Mutating a nanobody against a Burkholderiales cupin

Target, a cupin from Burkholderiales: MALKHLAPGEMAHAGPLGDALPTTRTYTLVRTDDLQVFRLVLRAGVDLAEHSVPGAMVFHCIEGEVIFRAPGCNLRMRAGDLTHVGASTPHSVHAVTDMSALVTVLGHAPVSPPAPLKENNT

Starting nanobody, numbered sequentially along the chain: QVQLQESGGGLVQAGGSLRLSCTASGRTDSIWYMGWFRQAPGKDREFVAAILWILGTTDNAGSVKGRFTISRDNAKNTVYLQMNSLKPEDTAVYYCAARDINSRSPSGDFDYWGQGTQVTVSS

The structures and outcomes here are all computed predictions, and none was measured in a lab.

1. The first design changed the binder's tyrosine 33 to aspartate in CDR1, where the tyrosine had no steady target contact. Relative to the parent (the best design so far, here the starting one), this weakened the predicted association. The variant could not be placed reliably on the target. The ring may have been supporting the binder's own loops.

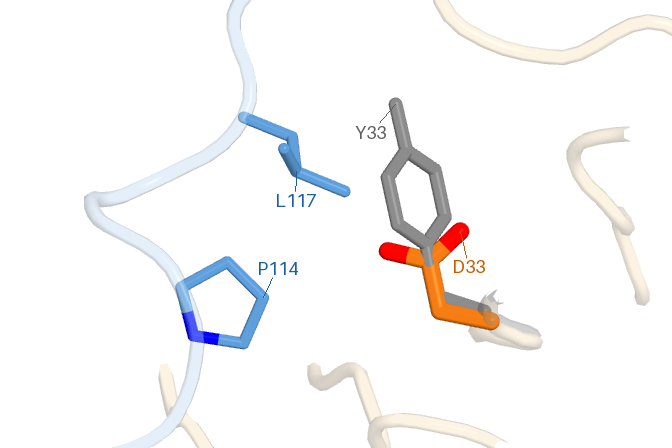
Tyrosine 33 to aspartate, laid onto the parent's pose, with the old side chain gray, the new one orange and target Pro114 and Leu117 blue. Throughout, dashed lines are the polar contacts of just the one model drawn; the text counts only contacts that most of the models share.

2. Next came threonine 57 to valine in CDR2. The threonine grazed target Ser52, Val53, Pro54 and Pro110. The valine form was predicted to grip less tightly, and its pose was uncertain. These side chains are similar in shape, so losing the hydroxyl may have mattered.

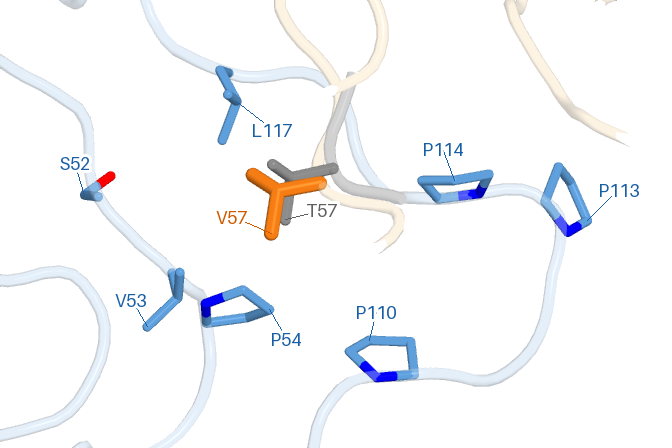
Threonine 57 to valine, with target Ser52, Val53, Pro54 and Pro110.

3. This design combined serine 30 to tyrosine in CDR1 with alanine 50 to glycine in CDR2. Ser30 brushed target Arg25, while Ala50 had no lasting contact. What the pair did, basically, was reduce predicted binding. No dependable pose emerged. Either crowding near Arg25 or a glycine loosening the binder could have been responsible.

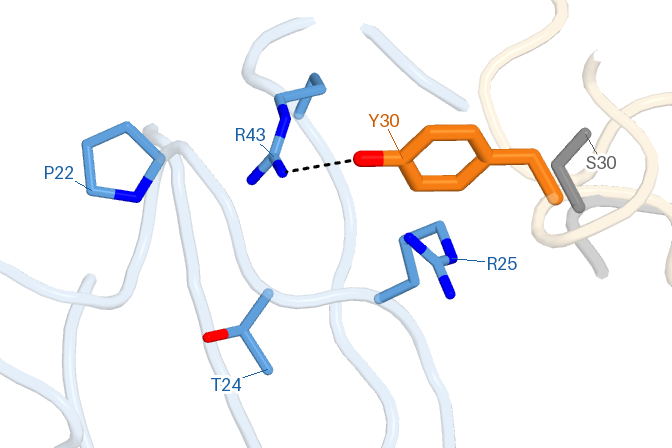
Serine 30 to tyrosine, with target Pro22, Thr24, Arg25 and Arg43.

4. Threonine 58 to isoleucine in CDR2 came with serine 107 to phenylalanine in CDR3. The old residues lightly touched target Ser112 and Ala49, respectively. The direction for predicted binding was downward, and the placement was unclear. Both mutations added hydrophobic bulk at the margins, possibly where it fitted poorly.

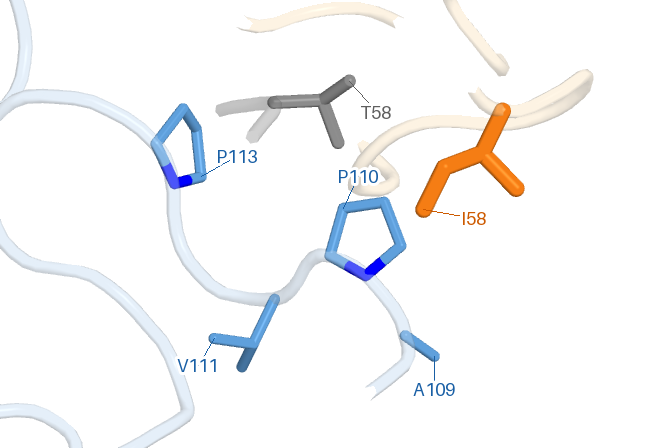
Threonine 58 to isoleucine, laid onto the parent's pose, with target Ala109, Pro110, Val111 and Pro113.

5. Aspartate 29 to glutamate was paired with tyrosine 33 to glycine, both in CDR1. Asp29 skimmed target Arg25, and Tyr33 had no regular partner. Predicted affinity worsened, with no trustworthy pose. As in design 1, removing the ring at 33 was a plausible cause, though the glutamate could have contributed.

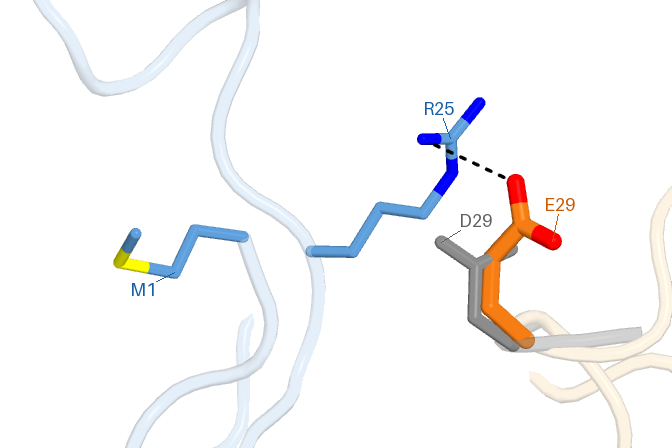
Aspartate 29 to glutamate, with target Met1 and Arg25.

6. Aspartate 59 to leucine replaced a CDR2 residue with no consistent target contact. Relative to the parent, it left the predicted association about the same and was not kept. The leucine only grazed target Ala115, probably burying too little surface to matter.

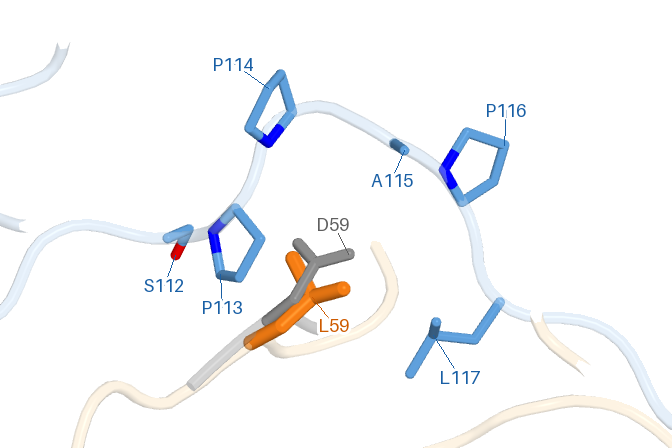
Aspartate 59 to leucine, with the target stretch from Ser112 to Leu117.

7. In CDR3, asparagine 102 to leucine accompanied arginine 104 to glutamine. Asn102 hydrogen-bonded to the backbone of target Arg43 and lay against Arg43 and Val46, while Arg104 bonded to the backbone of target Ala44. This form was predicted to hold the target less tightly and had no reliable pose. A leucine side chain cannot hydrogen-bond, and glutamine is shorter than arginine and uncharged, so either backbone link may have suffered.

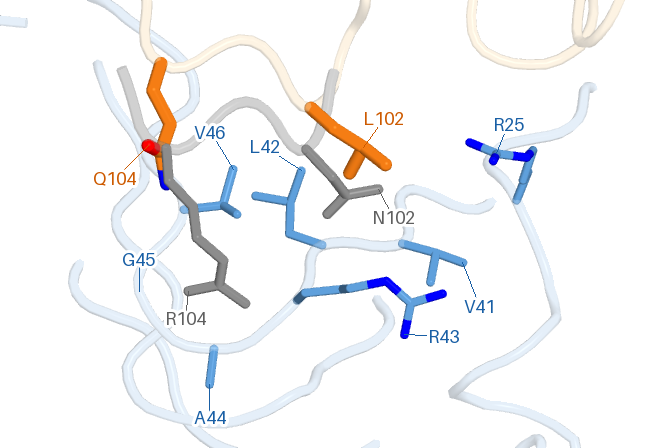
Asparagine 102 to leucine and arginine 104 to glutamine, with target Arg25 and Val41 through Val46.

8. Asparagine 102 to glutamine was tried alone, altering the amide that bonded to target Arg43 and sat against Val46. It boosted predicted binding, and this design became the parent. In a shifted pose, Gln102 hydrogen-bonded to the backbones of target Val41 and Arg43 and rested on Leu42, while binder Arg104 gained contact with target Val46. The extra methylene probably let the amide reach further along the target's backbone.

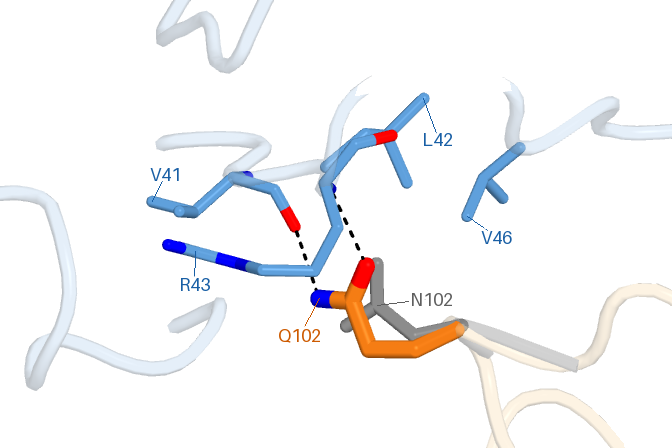
Asparagine 102 to glutamine, with target Val41, Leu42, Arg43 and Val46.

9. Serine 30 to aspartate was combined with arginine 104 to lysine. Ser30 brushed target Arg25, and Arg104 bonded to the Ala44 backbone and leaned on Val46. Predicted binding moved upward, and both mutations were carried forward. Asp30 settled against Arg25, while Lys104 kept the arginine's contacts and added target Gly45. Binder Ile54 lost contact with target Thr26. A negative charge near Arg25 and a slimmer donor near Ala44 both made chemical sense, but neither was tested alone.

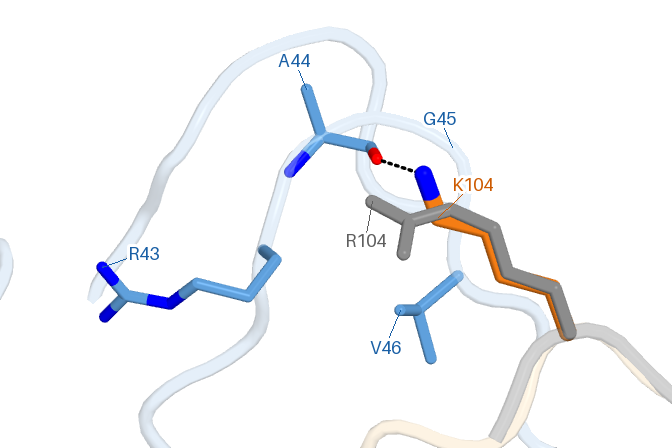
Arginine 104 to lysine, with target Arg43, Ala44, Gly45 and Val46.

10. Threonine 28 to tyrosine in CDR1 came with serine 107 to methionine in CDR3. The old residues made glancing contact with target Met1 and Ala49, respectively. Predicted affinity was roughly maintained, so the parent stayed. Tyr28 still only skimmed Met1, while Met107 lay against Ala49. That peripheral contact apparently added little.

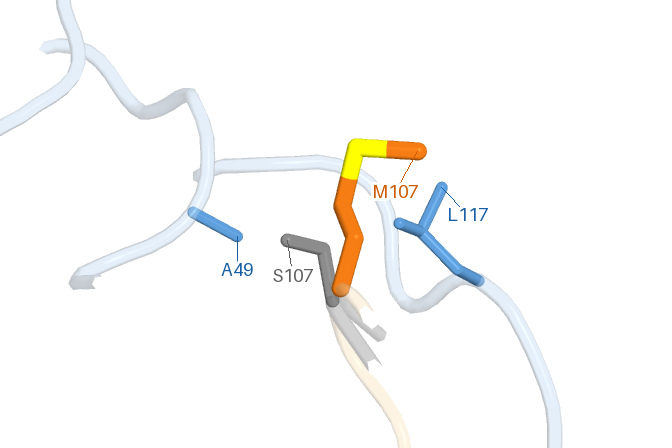
Serine 107 to methionine, with target Ala49 and Leu117.

11. In CDR2, leucine 55 to lysine was paired with threonine 57 to proline. Leu55 sat against target Gln36, Phe38, Val53 and Val105, and Thr57 against Pro54. Relative to the parent, the pair strengthened the predicted association and was kept. The pose shifted, and Lys55 lay along target Phe38, His51, Val53, Met57 and Val105, hydrogen-bonding to His51 and His91. Pro57 lightly touched the target around Arg31 to Gln36 and Val105 to Gly107. Framework Asn74 met target Arg31, while binder Asp29 and Asp30 lost contact with Arg25, including Asp29's salt bridge. Lysine probably suited this site by offering a greasy stem with a polar tip, and proline may have stiffened the loop.

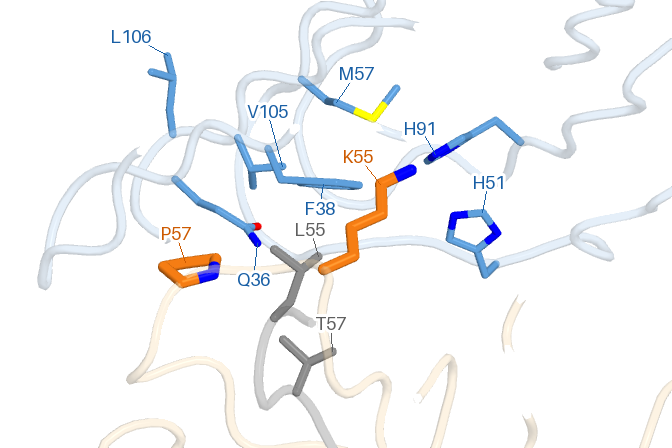
Leucine 55 to lysine and threonine 57 to proline, with target Gln36, Phe38, His51, Met57, His91, Val105 and Leu106.

12. Tyrosine 33 to tryptophan came with threonine 58 to serine. Tyr33 still lacked a steady contact, and Thr58 grazed target Arg31, Thr32 and Asp33. This form was predicted to grip more tightly and became the parent. Trp33 reached target His51, Ser58 formed a backbone-to-backbone hydrogen bond with target Thr32, and binder Asp59 settled against target Asp33. The larger ring may have closed a gap, and the smaller serine may have let the backbones approach, but their shares could not be separated.

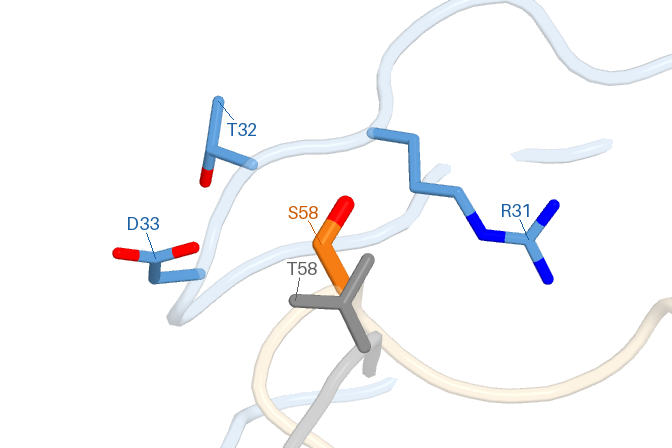
Threonine 58 to serine, with target Arg31, Thr32 and Asp33.

13. Leucine 52 to isoleucine in CDR2 was combined with serine 103 to lysine in CDR3. Leu52 rested on target His51, and Ser103 brushed Val46 and Asp47. The pair sharply reduced predicted binding and left no credible pose. Isoleucine's branch near the backbone may have spoiled the fit at His51, or lysine may have been too large for its spot.

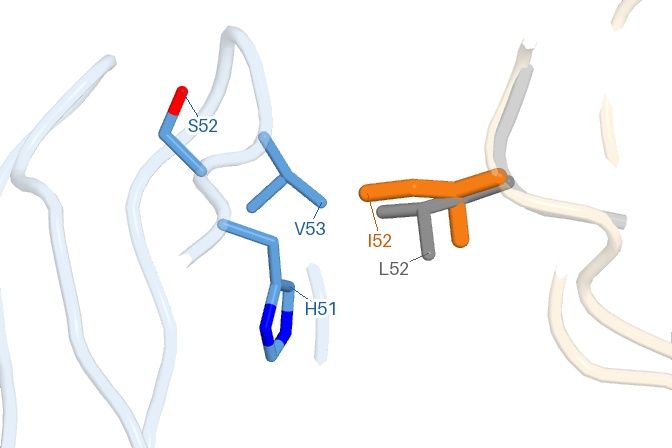
Leucine 52 to isoleucine, laid onto the parent's pose, with target His51, Ser52 and Val53.

14. Aspartate 30 to serine and glutamine 102 to asparagine restored two starting residues. In this parent, Asp30 formed a salt bridge with target Arg25, and Gln102 bonded to the Val41 and Arg43 backbones. Predicted binding went steeply downward, and the pose became uncertain. Losing the charge and shortening the amide could both have hurt, the latter in keeping with design 8.

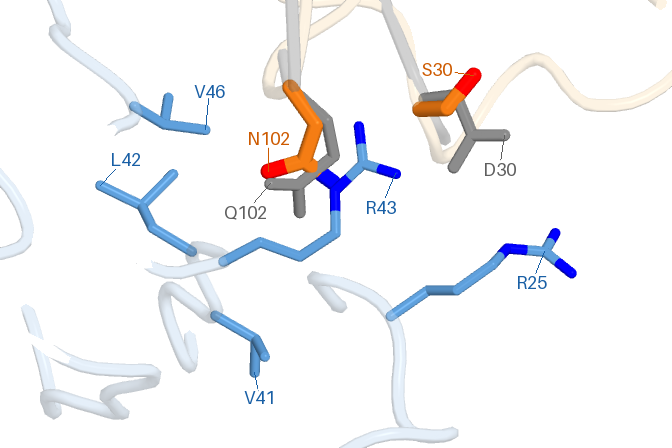
Glutamine 102 to asparagine and aspartate 30 to serine, laid onto the parent's pose, with target Arg25, Val41, Leu42, Arg43 and Val46.

15. Lysine 55 to leucine was paired with proline 57 to valine. Lys55 bonded to target His51 and His91 amid hydrophobic neighbors, and Pro57 now nestled against target Asp34, Leu35, Val105 and Leu106. Predicted affinity worsened. In a shifted pose, Leu55 touched target Gln36, Phe38, Val53 and Val105 without the histidine bonds, and Val57 lay by Val53 and Pro54. Binder Asp29 regained its salt bridge to Arg25, and Ile54 met Phe38. However, binder Arg27 left Arg25, Trp32 left His51, and Gly56 lost its backbone bond to Arg31. Hydrophobic contact alone seemed insufficient to hold CDR2 in the parent's position.

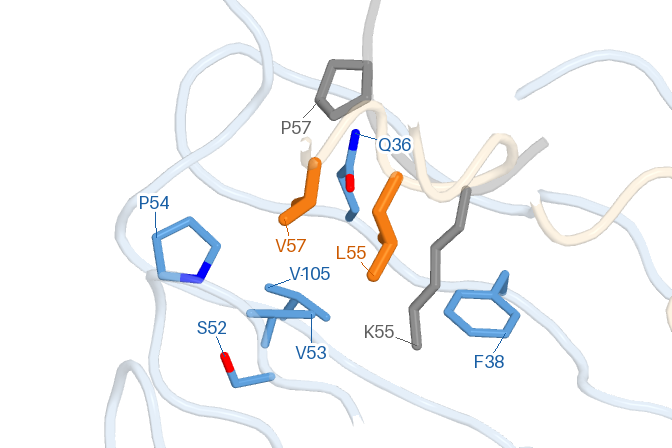
Lysine 55 to leucine and proline 57 to valine, with the parent laid onto the new pose beside target Gln36, Phe38, Val53, Pro54 and Val105.

16. Tryptophan 32 to tyrosine in CDR1 came with isoleucine 101 to tyrosine in CDR3. Trp32 lay against target Leu48 and His51, and Ile101 against Thr26 and Leu42. Relative to the parent, the pair greatly weakened the predicted association, and no convincing placement was found. Tyrosine may have covered too little at 32, or been too bulky and polar at 101.

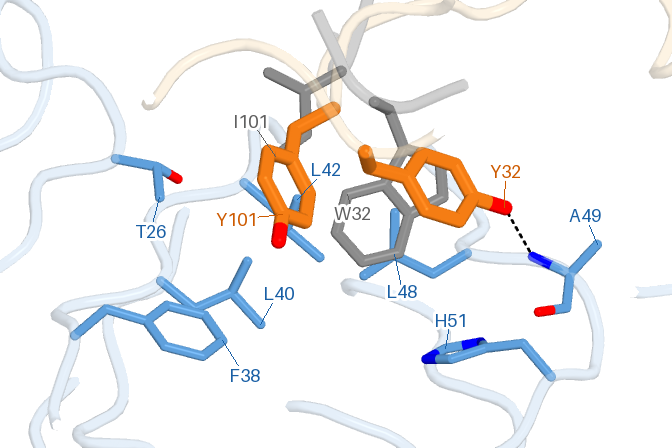
Isoleucine 101 to tyrosine and tryptophan 32 to tyrosine, with target Thr26, Phe38, Leu40, Leu42, Leu48 and His51.

17. Aspartate 29 to glutamate was combined with serine 103 to threonine. Asp29 grazed target Thr26, and Ser103 grazed Val46 and Asp47. This form was predicted to grip far less tightly. The pose shifted, leaving Glu29 brushing target Arg25 and Thr103 without a steady contact. Binder Ile54 gained target Thr26, but Pro57 lost Asp34 and Ser58 lost its backbone bond to Thr32. The contacts did not explain why such mild mutations disturbed CDR2.

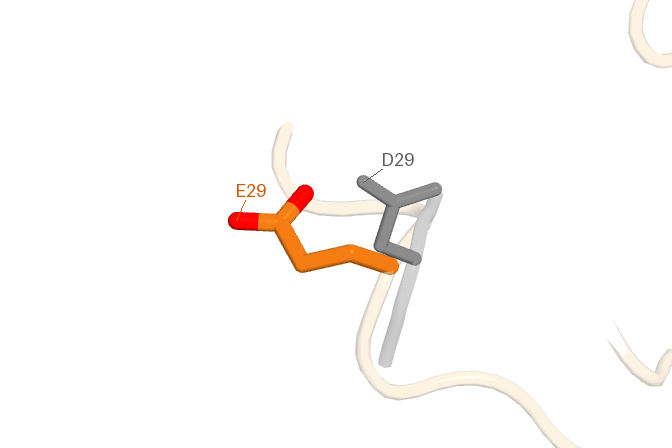
Aspartate 29 to glutamate, with the parent laid onto the new pose and no target residue close enough to draw.

Design 12 was the best overall, with a confidently modelled interface and far better predicted binding than the start. It carried Asp30, Trp33, Lys55, Pro57, Ser58, Gln102 and Lys104.

Its sequence: QVQLQESGGGLVQAGGSLRLSCTASGRTDDIWWMGWFRQAPGKDREFVAAILWIKGPSDNAGSVKGRFTISRDNAKNTVYLQMNSLKPEDTAVYYCAARDIQSKSPSGDFDYWGQGTQVTVSS

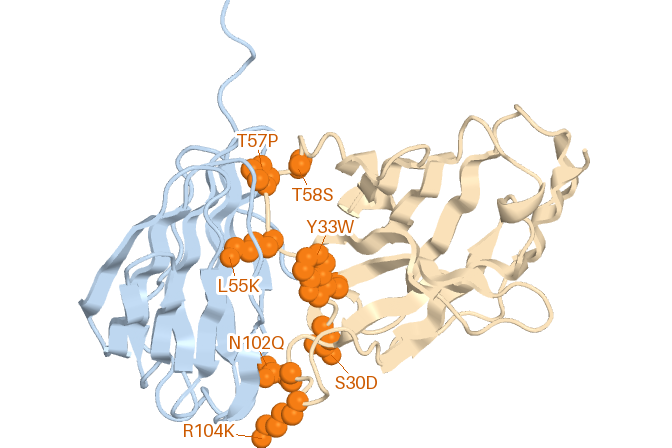
The final complex, with the target pale blue, the binder pale orange and the side chains that differ from the start as orange spheres.

For this target, the predictions favored hydrogen bonds to exposed backbone, backed by well-fitted hydrophobic contact. In CDR3, that meant glutamine at 102 for target Val41 and Arg43, the only gain traced to a single mutation. Alongside it went a long, positive donor at 104 for target Ala44 and isoleucine at 101 for Thr26 and Leu42.

In CDR2, they favored lysine at 55, with its stem along target Phe38, Val53 and Val105 and its tip at His51 and His91. Proline at 57 and a small serine at 58 accompanied a pose in which the loop's backbone bonded to target Arg31, Thr32, Asp33 and Gln36. Target His51 was also covered by binder Trp32, Trp33 and Leu52, and target Arg25 paired with an aspartate at 30.

The predictions argued against removing the ring at 33, putting valine at 57, and shortening or removing the amide at 102. Glutamate at 29, larger residues at 103, isoleucine at 52 or 58, and tyrosine at 30, 32 or 101 appeared only in pairs that fared worse, so each remained suspect without being isolated. Extra hydrophobic bulk at the fringe positions 28, 59 and 107 brought no predicted benefit.